Designing a minibinder for Serratia lactoylglutathione lyase

This site on Serratia lactoylglutathione lyase poses a problem of mixed chemistry: nonpolar side chains lie among acidic and basic ones, across helices, strands and loops. A binder must cover the greasy parts without burying a charge that has no partner. All structures and binding effects described here come from computation rather than experiment.

Target sequence: MPPFSLKNIDHVVLRVCDPAKSLLFYTRTLGCEIARQRPDLGLVHLRAGSAMIDLVDVNGTLGKQGGEPPDPRRQNVDHVCLRIDPFNEEDLLAYLRSQGIDAARAETRYGAEGEGPSIYLSDPDGNRVELKGPAQ

Starting 74-residue binder: QNEEEKKYFIESMQQMKEQIREAREEAEEDDEDEEELEEDIELILLLAFWMFSNYYGKKPNEKDKEKVAKFLLQ

This is the structural model for those sequences.
Amino acid sequence: MPPFSLKNIDHVVLRVCDPAKSLLFYTRTLGCEIARQRPDLGLVHLRAGSAMIDLVDVNGTLGKQGGEPPDPRRQNVDHVCLRIDPFNEEDLLAYLRSQGIDAARAETRYGAEGEGPSIYLSDPDGNRVELKGPAQ
Amino acid sequence: QNEEEKKYFIESMQQMKEQIREAREEAEEDDEDEEELEEDIELILLLAFWMFSNYYGKKPNEKDKEKVAKFLLQ
């Protein structure tokens, strides 16, 4: 048994090829807020509710250490789930379509709060994102 | 400031310029809201100003911002 207890996922760092495009996606489309920037590292910290999503430029100082850019055909991380509220399937799908994103209808998925509706989409680099509503 | 840093800065600026060009082209084709396009460009400019500050070691003044914006928006 480890001498510690897990609290929660604090943040996830995503490797991105086009920081401007990804910044627009996570802030303008998904509603993350810019918390901090580290252009010396090629890194931007975004707040996603109580947690953070960081974007690291694969061509920046930090991102070069990760080698080749993301490849959706060889993903290490299958997806990241963002818990959103409210969740109305029709409104969400219409909003995503207005943003140029064609997502399939919601499906029930298990998560930290139990079973709830989920919609999947991809970010500009093909990183999969799940938008999950409250448990039912 | 070395040759690698210069290359990264130049390539990043070119990438942001291309992204703005693509956004404008897409907005024209889809009759998108001019206000939405302007807000998107503002965020890209913010990133460009951060990159400027990192590369030159100083915050951009108003003339620097105009020069950056002119390059990205031409």

The binder meets the target through its first two helices. Mutations always refer to the binder, and each candidate is built on, and compared with, the best design so far.

1. What does I44E do in helix 2? Predicted binding is much weaker. Ile44 packs against the target's Ala20 and Leu24, while the glutamate variant cannot be placed with confidence. The likely cost is putting a charge, which needs water or a partner, against nonpolar side chains.

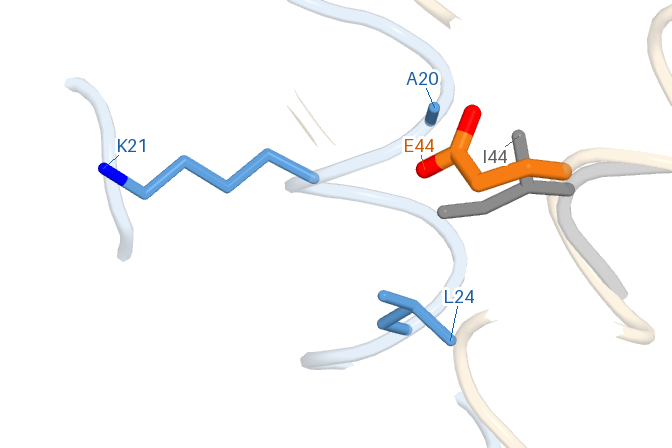
I44E is overlaid on the earlier pose near target Ala20, Lys21 and Leu24, with the old side chain gray, the new one orange and the target blue. Here and below, any dashes link polar atoms that lie close in one sampled model; a bond that most other predictions lack is treated as absent in the text.

2. How does M51F, also in helix 2, compare? It is predicted to be tolerated, without gain. Methionine and phenylalanine both just graze the target's Pro39, so the ring finds little extra surface. Elsewhere, binder Tyr8 stops packing on target Asp57.

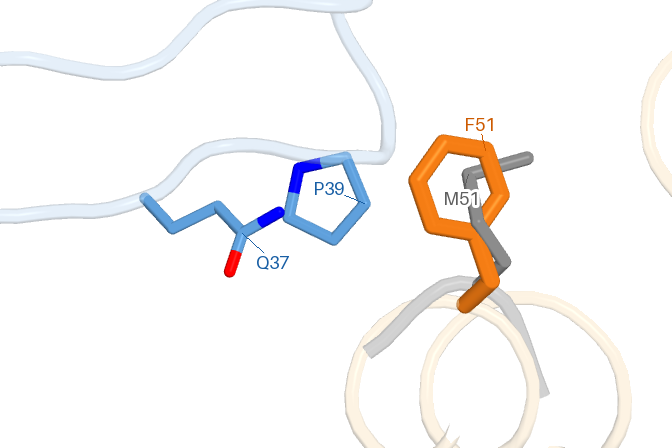
M51F is shown with target Gln37 and Pro39.

3. What follows from D40W in helix 2? Computed binding goes down sharply. The binder's Asp40 rests on target Leu24 and forms a salt bridge with Arg28. No reliable pose emerges with tryptophan, which cannot supply the charge and may be too bulky.

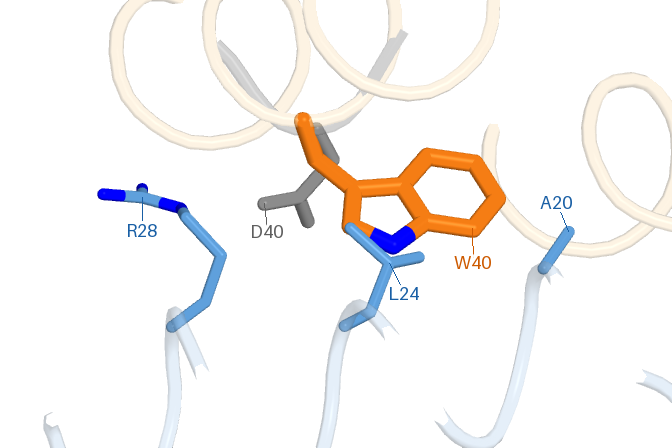
D40W is overlaid on the earlier pose near target Ala20, Leu24 and Arg28.

4. How does the helix 2 pair E39R/I44Q fare? It ranks far lower, with no dependable pose. Arginine replaces Glu39's salt bridge partner for target Arg28 with a like charge, and glutamine brings a polar group to Ile44's nonpolar contact. Either could contribute, and this candidate cannot separate them.

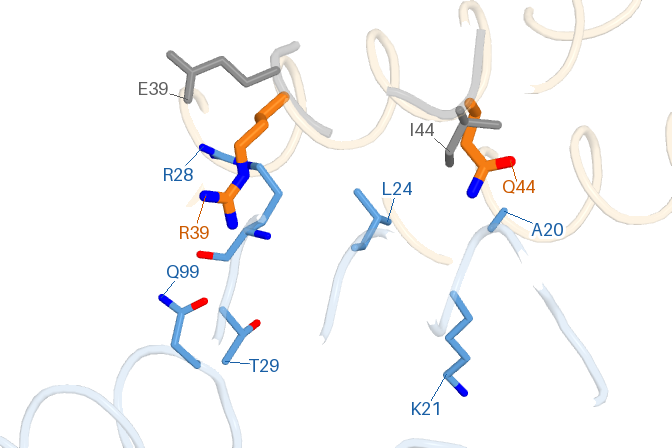
E39R/I44Q is overlaid on the earlier pose near target Ala20, Leu24 and Arg28.

5. What about Y8Q/I44W, one mutation in each helix? The pair is computed to be highly unfavorable, and its placement is uncertain. Tyr8 hydrogen-bonds to target Asp57 and lies against Asp57, Asn59 and Gly60, a surface glutamine may cover poorly. Tryptophan keeps position 44 nonpolar but may crowd it. Neither mutation is isolated.

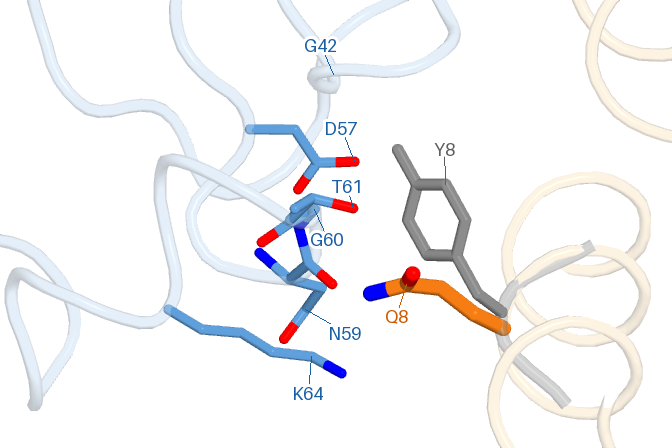
Y8Q is overlaid on the earlier pose near target Asp57, Asn59 and Gly60.

6. What is the effect of Q19I in helix 1? Predicted binding is about the same. Gln19 hydrogen-bonds to target Asp18 and packs on Lys21. Isoleucine gives up the bond but packs against Asp18, Ala20 and Lys21, which plausibly compensates.

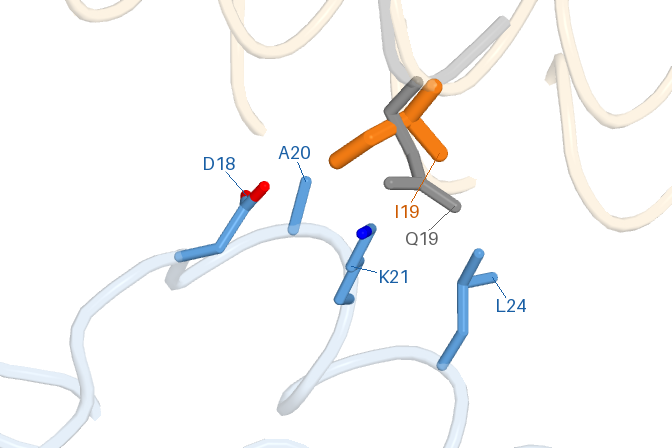
Q19I is shown with target Asp18, Ala20 and Lys21.

7. How does Q15I, one turn earlier, fare? It is predicted to be very damaging. Gln15 hydrogen-bonds to the backbone of target Cys17 and leans on Asp18. The variant has no trustworthy pose, perhaps because isoleucine is branched near its backbone and cannot make that bond.

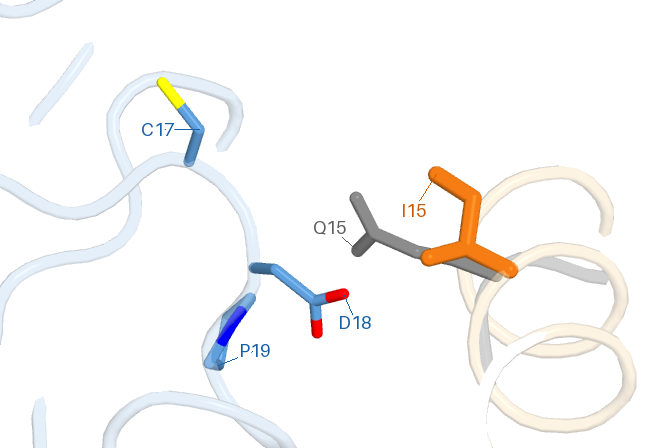
Q15I is overlaid on the earlier pose near target Cys17, Asp18 and Pro19.

8. What does M16F do in helix 1? The candidate ranks lower. Met16 only brushes target Ala20, and with phenylalanine the pose becomes uncertain. So marginal a contact does not explain the decline.

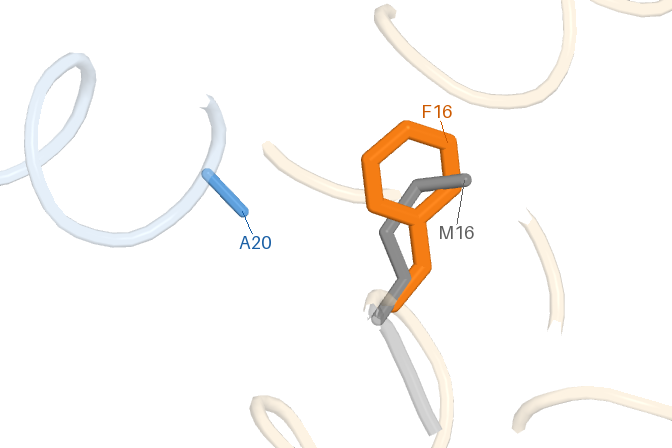
M16F is shown with target Ala20.

9. What happens with E39D in helix 2? Computed binding holds steady. Like glutamate, aspartate packs on target Arg28 and forms a salt bridge with it, so the shorter side chain evidently still reaches.

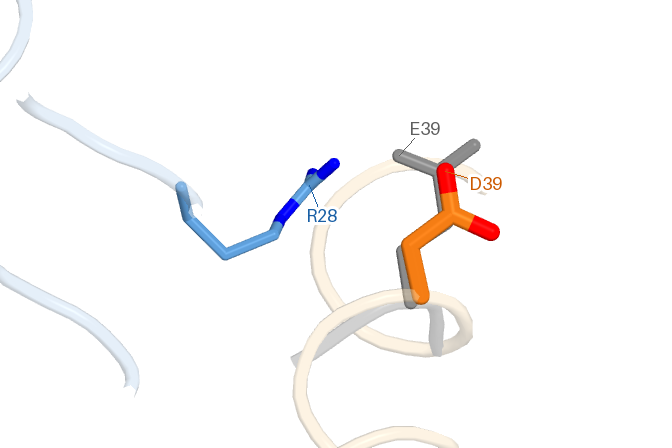
E39D is shown with target Arg28.

10. Where does N54S, late in helix 2, rank? It comes out about level. Asn54 packs on the target's loop at Pro39 and Asp40. Serine keeps the proline contact and hydrogen-bonds to the backbone of that aspartate, while binder Met51 settles onto Pro39. The exchange appears even.

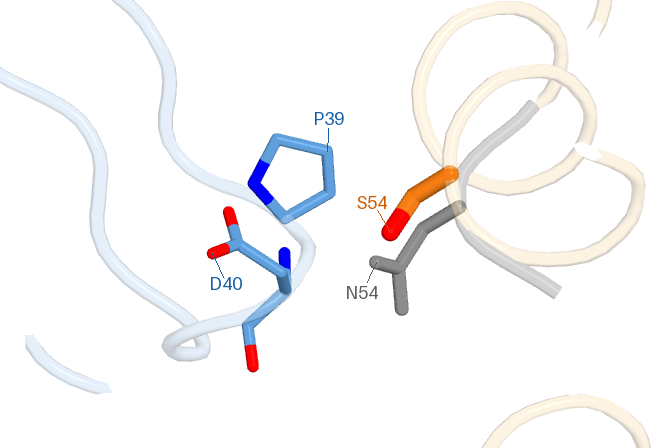
N54S is shown with target Pro39 and Asp40.

11. What does E36Y bring to helix 2? Predicted binding hardly changes. Glu36 is at the fringe of target Arg28 and Gln99, whereas tyrosine packs on both and hydrogen-bonds to Gln99. However, Arg28 loses its salt bridge to binder Glu39 and its packing with Leu43, which may cancel the gain.

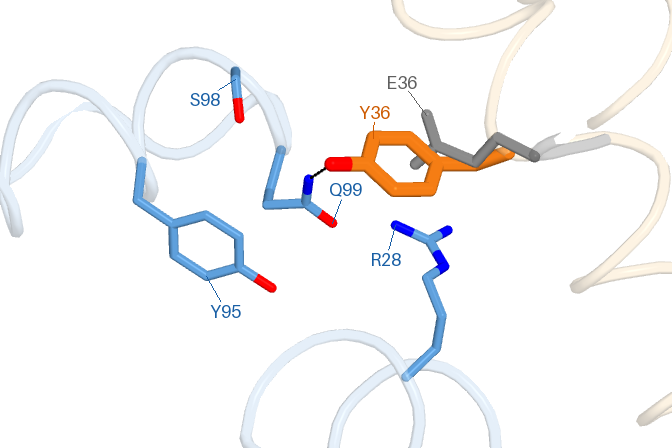
E36Y is shown with target Arg28, Tyr95, Ser98 and Gln99.

12. And the combination E36Y/D40E? It is computed to be unfavorable, with no convincing pose. Since E36Y alone is neutral, suspicion falls on D40E, at least in this pairing. Glutamate keeps the charge, but its extra length may fit poorly against target Leu24 and Arg28.

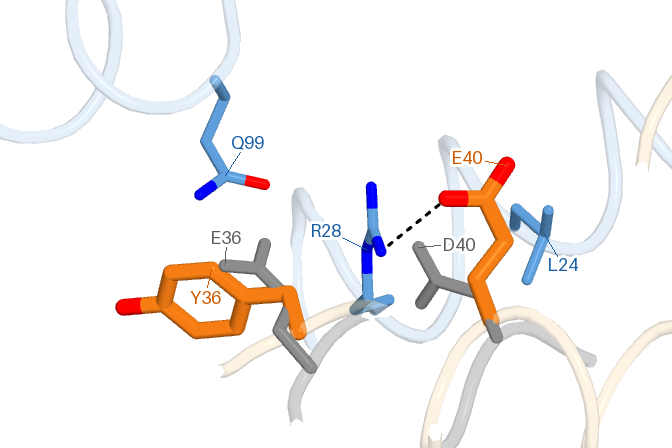
E36Y/D40E is shown with target Leu24, Arg28 and Gln99.

13. How does M51A compare? Computed binding goes down, and the pose is doubtful. Met51's slight contact with target Pro39 is a thin explanation. Because phenylalanine is tolerated here, a large nonpolar side chain may help support the binder's own structure.

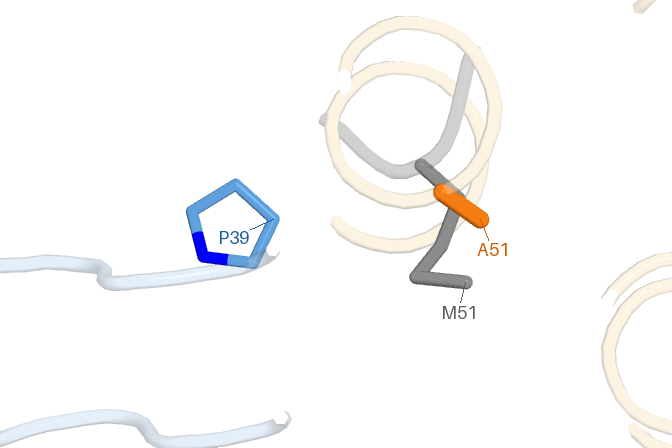
M51A is shown with target Pro39.

14. What comes of N54M? Predicted binding is far weaker. Asparagine's packing on target Pro39 and Asp40 gives way to an unresolved pose. Both asparagine and serine offer a polar group to this loop, and methionine's lack of one may matter.

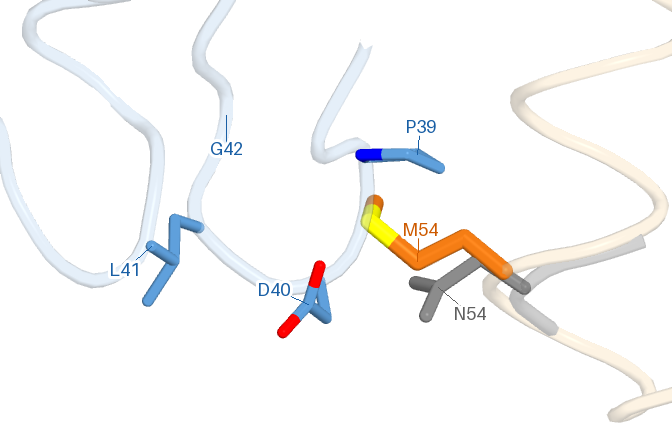
N54M is overlaid on the earlier pose near target Pro39, Asp40, Leu41 and Gly42.

15. What does Q19N do in helix 1? It ranks far higher and becomes the best design so far. Asparagine keeps glutamine's hydrogen bond to target Asp18 and its packing on Lys21, and binder Glu22 gains a salt bridge with Lys21. The shorter, less flexible amide may let the helix seat better, though the contacts change little for so large an effect.

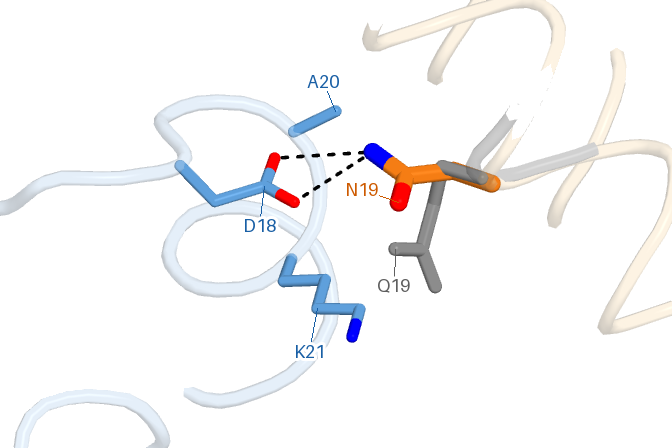
Q19N is shown with target Asp18, Ala20 and Lys21.

16. With Q19N in place, how does W50G in helix 2 fare? Predicted binding is stronger, and the mutation is carried forward. Trp50 packs on target Ile34, Gln37, Pro39 and Val44, while glycine merely skims Gln37 and Pro39. Binder Glu36 and Asp40 now pack on target Arg28, and Glu36 takes over Glu39's salt bridge. Binder Asn19 loses its packing on target Lys21, as does Leu43 on Leu23. Removing the ring may let the helix shift, but the contacts alone would not suggest a gain.

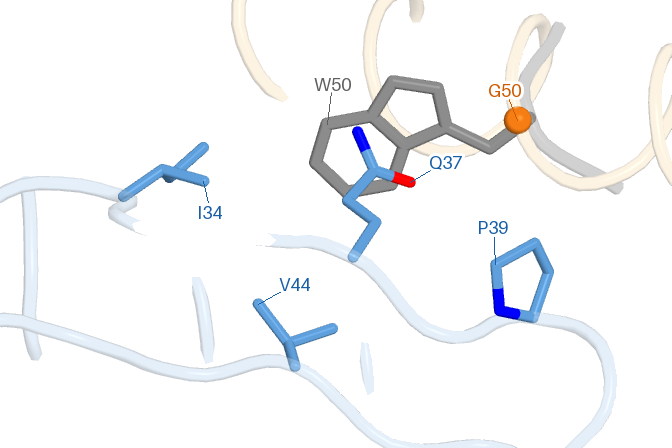
W50G is shown with target Ile34, Gln37, Pro39 and Val44.

17. What is the result of Q15N/L43N, spanning both helices? Computed binding falls steeply. Asn15 loses glutamine's bond to the target's Cys17 backbone and scarcely reaches Asp18. Leu43 lies on target Leu24, but Asn43 instead meets Ile34 and hydrogen-bonds to Gln37. Binder Tyr8 also loses packing on target Asp57 and Gly60. Together these suggest a displaced binder, for which either mutation could be responsible.

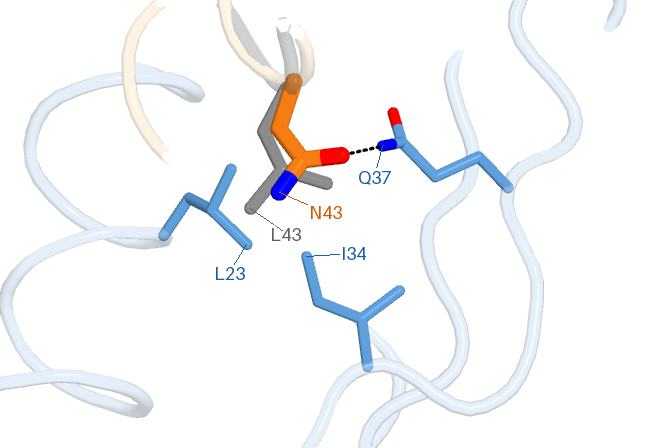
L43N is shown with target Leu23, Ile34 and Gln37, with the old binder overlaid on the new pose.

18. How does E36D/N54Y in helix 2 compare? The pair is predicted to be tolerated, but is not kept. Asp36 gives up glutamate's salt bridge with target Arg28 and hydrogen bond to Gln99, while binder Leu43 gains packing on Thr27 and Arg28. Tyr54 retains asparagine's contacts with target Pro39 and Asp40, so size alone is unlikely to explain N54M. Opposing effects could be hidden within the pair.

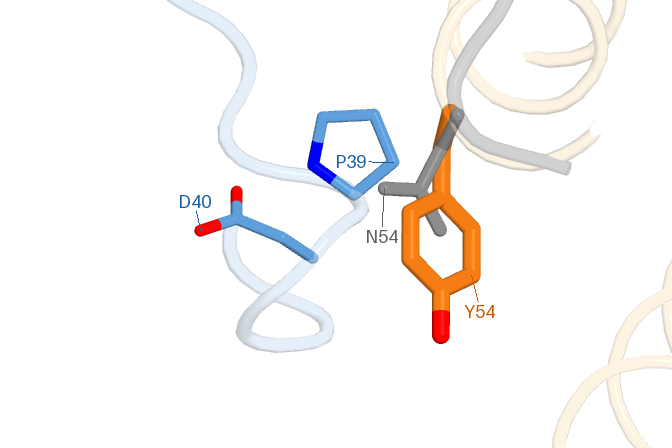
N54Y is shown with target Pro39 and Asp40.

19. What does M16F/E39K do across the two helices? It is predicted to be advantageous, and both mutations are kept. Phe16 packs on target Ala20, which methionine only brushed, and binder Asn19 joins it. Glu39 by now hardly meets target Arg28; lysine packs against it despite their like charges. Binder Glu36 gains a backbone hydrogen bond with Arg28 and Leu43 packs there, although Glu36 and Asp40 lose their own packing on it and Glu36 lets go of Gln99. M16F alone ranked lower on the starting design, so its effect may depend on context, and neither mutation can take sole credit.

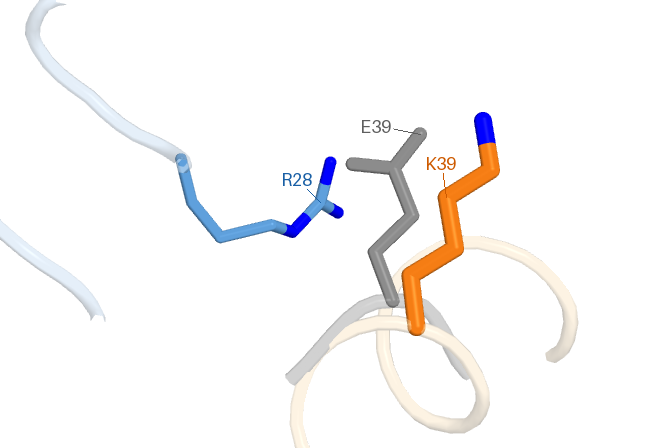
E39K is shown with target Arg28.

The best design overall carries M16F/Q19N/E39K/W50G. It ranks far higher than the start, and its interface is predicted with confidence.

Final sequence: QNEEEKKYFIESMQQFKENIREAREEAEEDDEDEEELEKDIELILLLAFGMFSNYYGKKPNEKDKEKVAKFLLQ

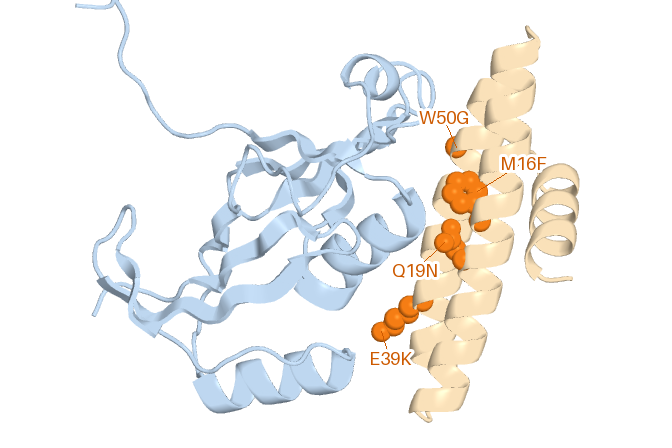
The final complex shows the target in pale blue, the binder in pale orange and the side chains that differ from the start as orange spheres.

What does this target want from a binder? Along helix 1, the predictions favor an amide at 19, especially asparagine, bonding to target Asp18, and glutamine at 15, although its bond to Cys17 is absent from the final model. Phe16 covers target Ala20 in the final combination. Tyr8 on the target's Asp57 to Gly60 stretch and Glu4 paired with Lys64 persist, but neither is tested alone.

Along helix 2, the predictions favor aliphatic residues facing the target's Ala20, Leu23 and Leu24. Leu43 and Leu47 make those final contacts, and isoleucine remains preferred at 44, though it is no longer among them. Target Arg28 pairs with the binder's Asp40 and Glu36, while position 39 need not be acidic in that setting. Position 50 does better with glycine than tryptophan, 51 suits a large nonpolar residue, and 54 accepts side chains with a polar group. The changes to avoid are an acid at 44, tryptophan and probably glutamate at 40, isoleucine at 15, alanine at 51 and methionine at 54.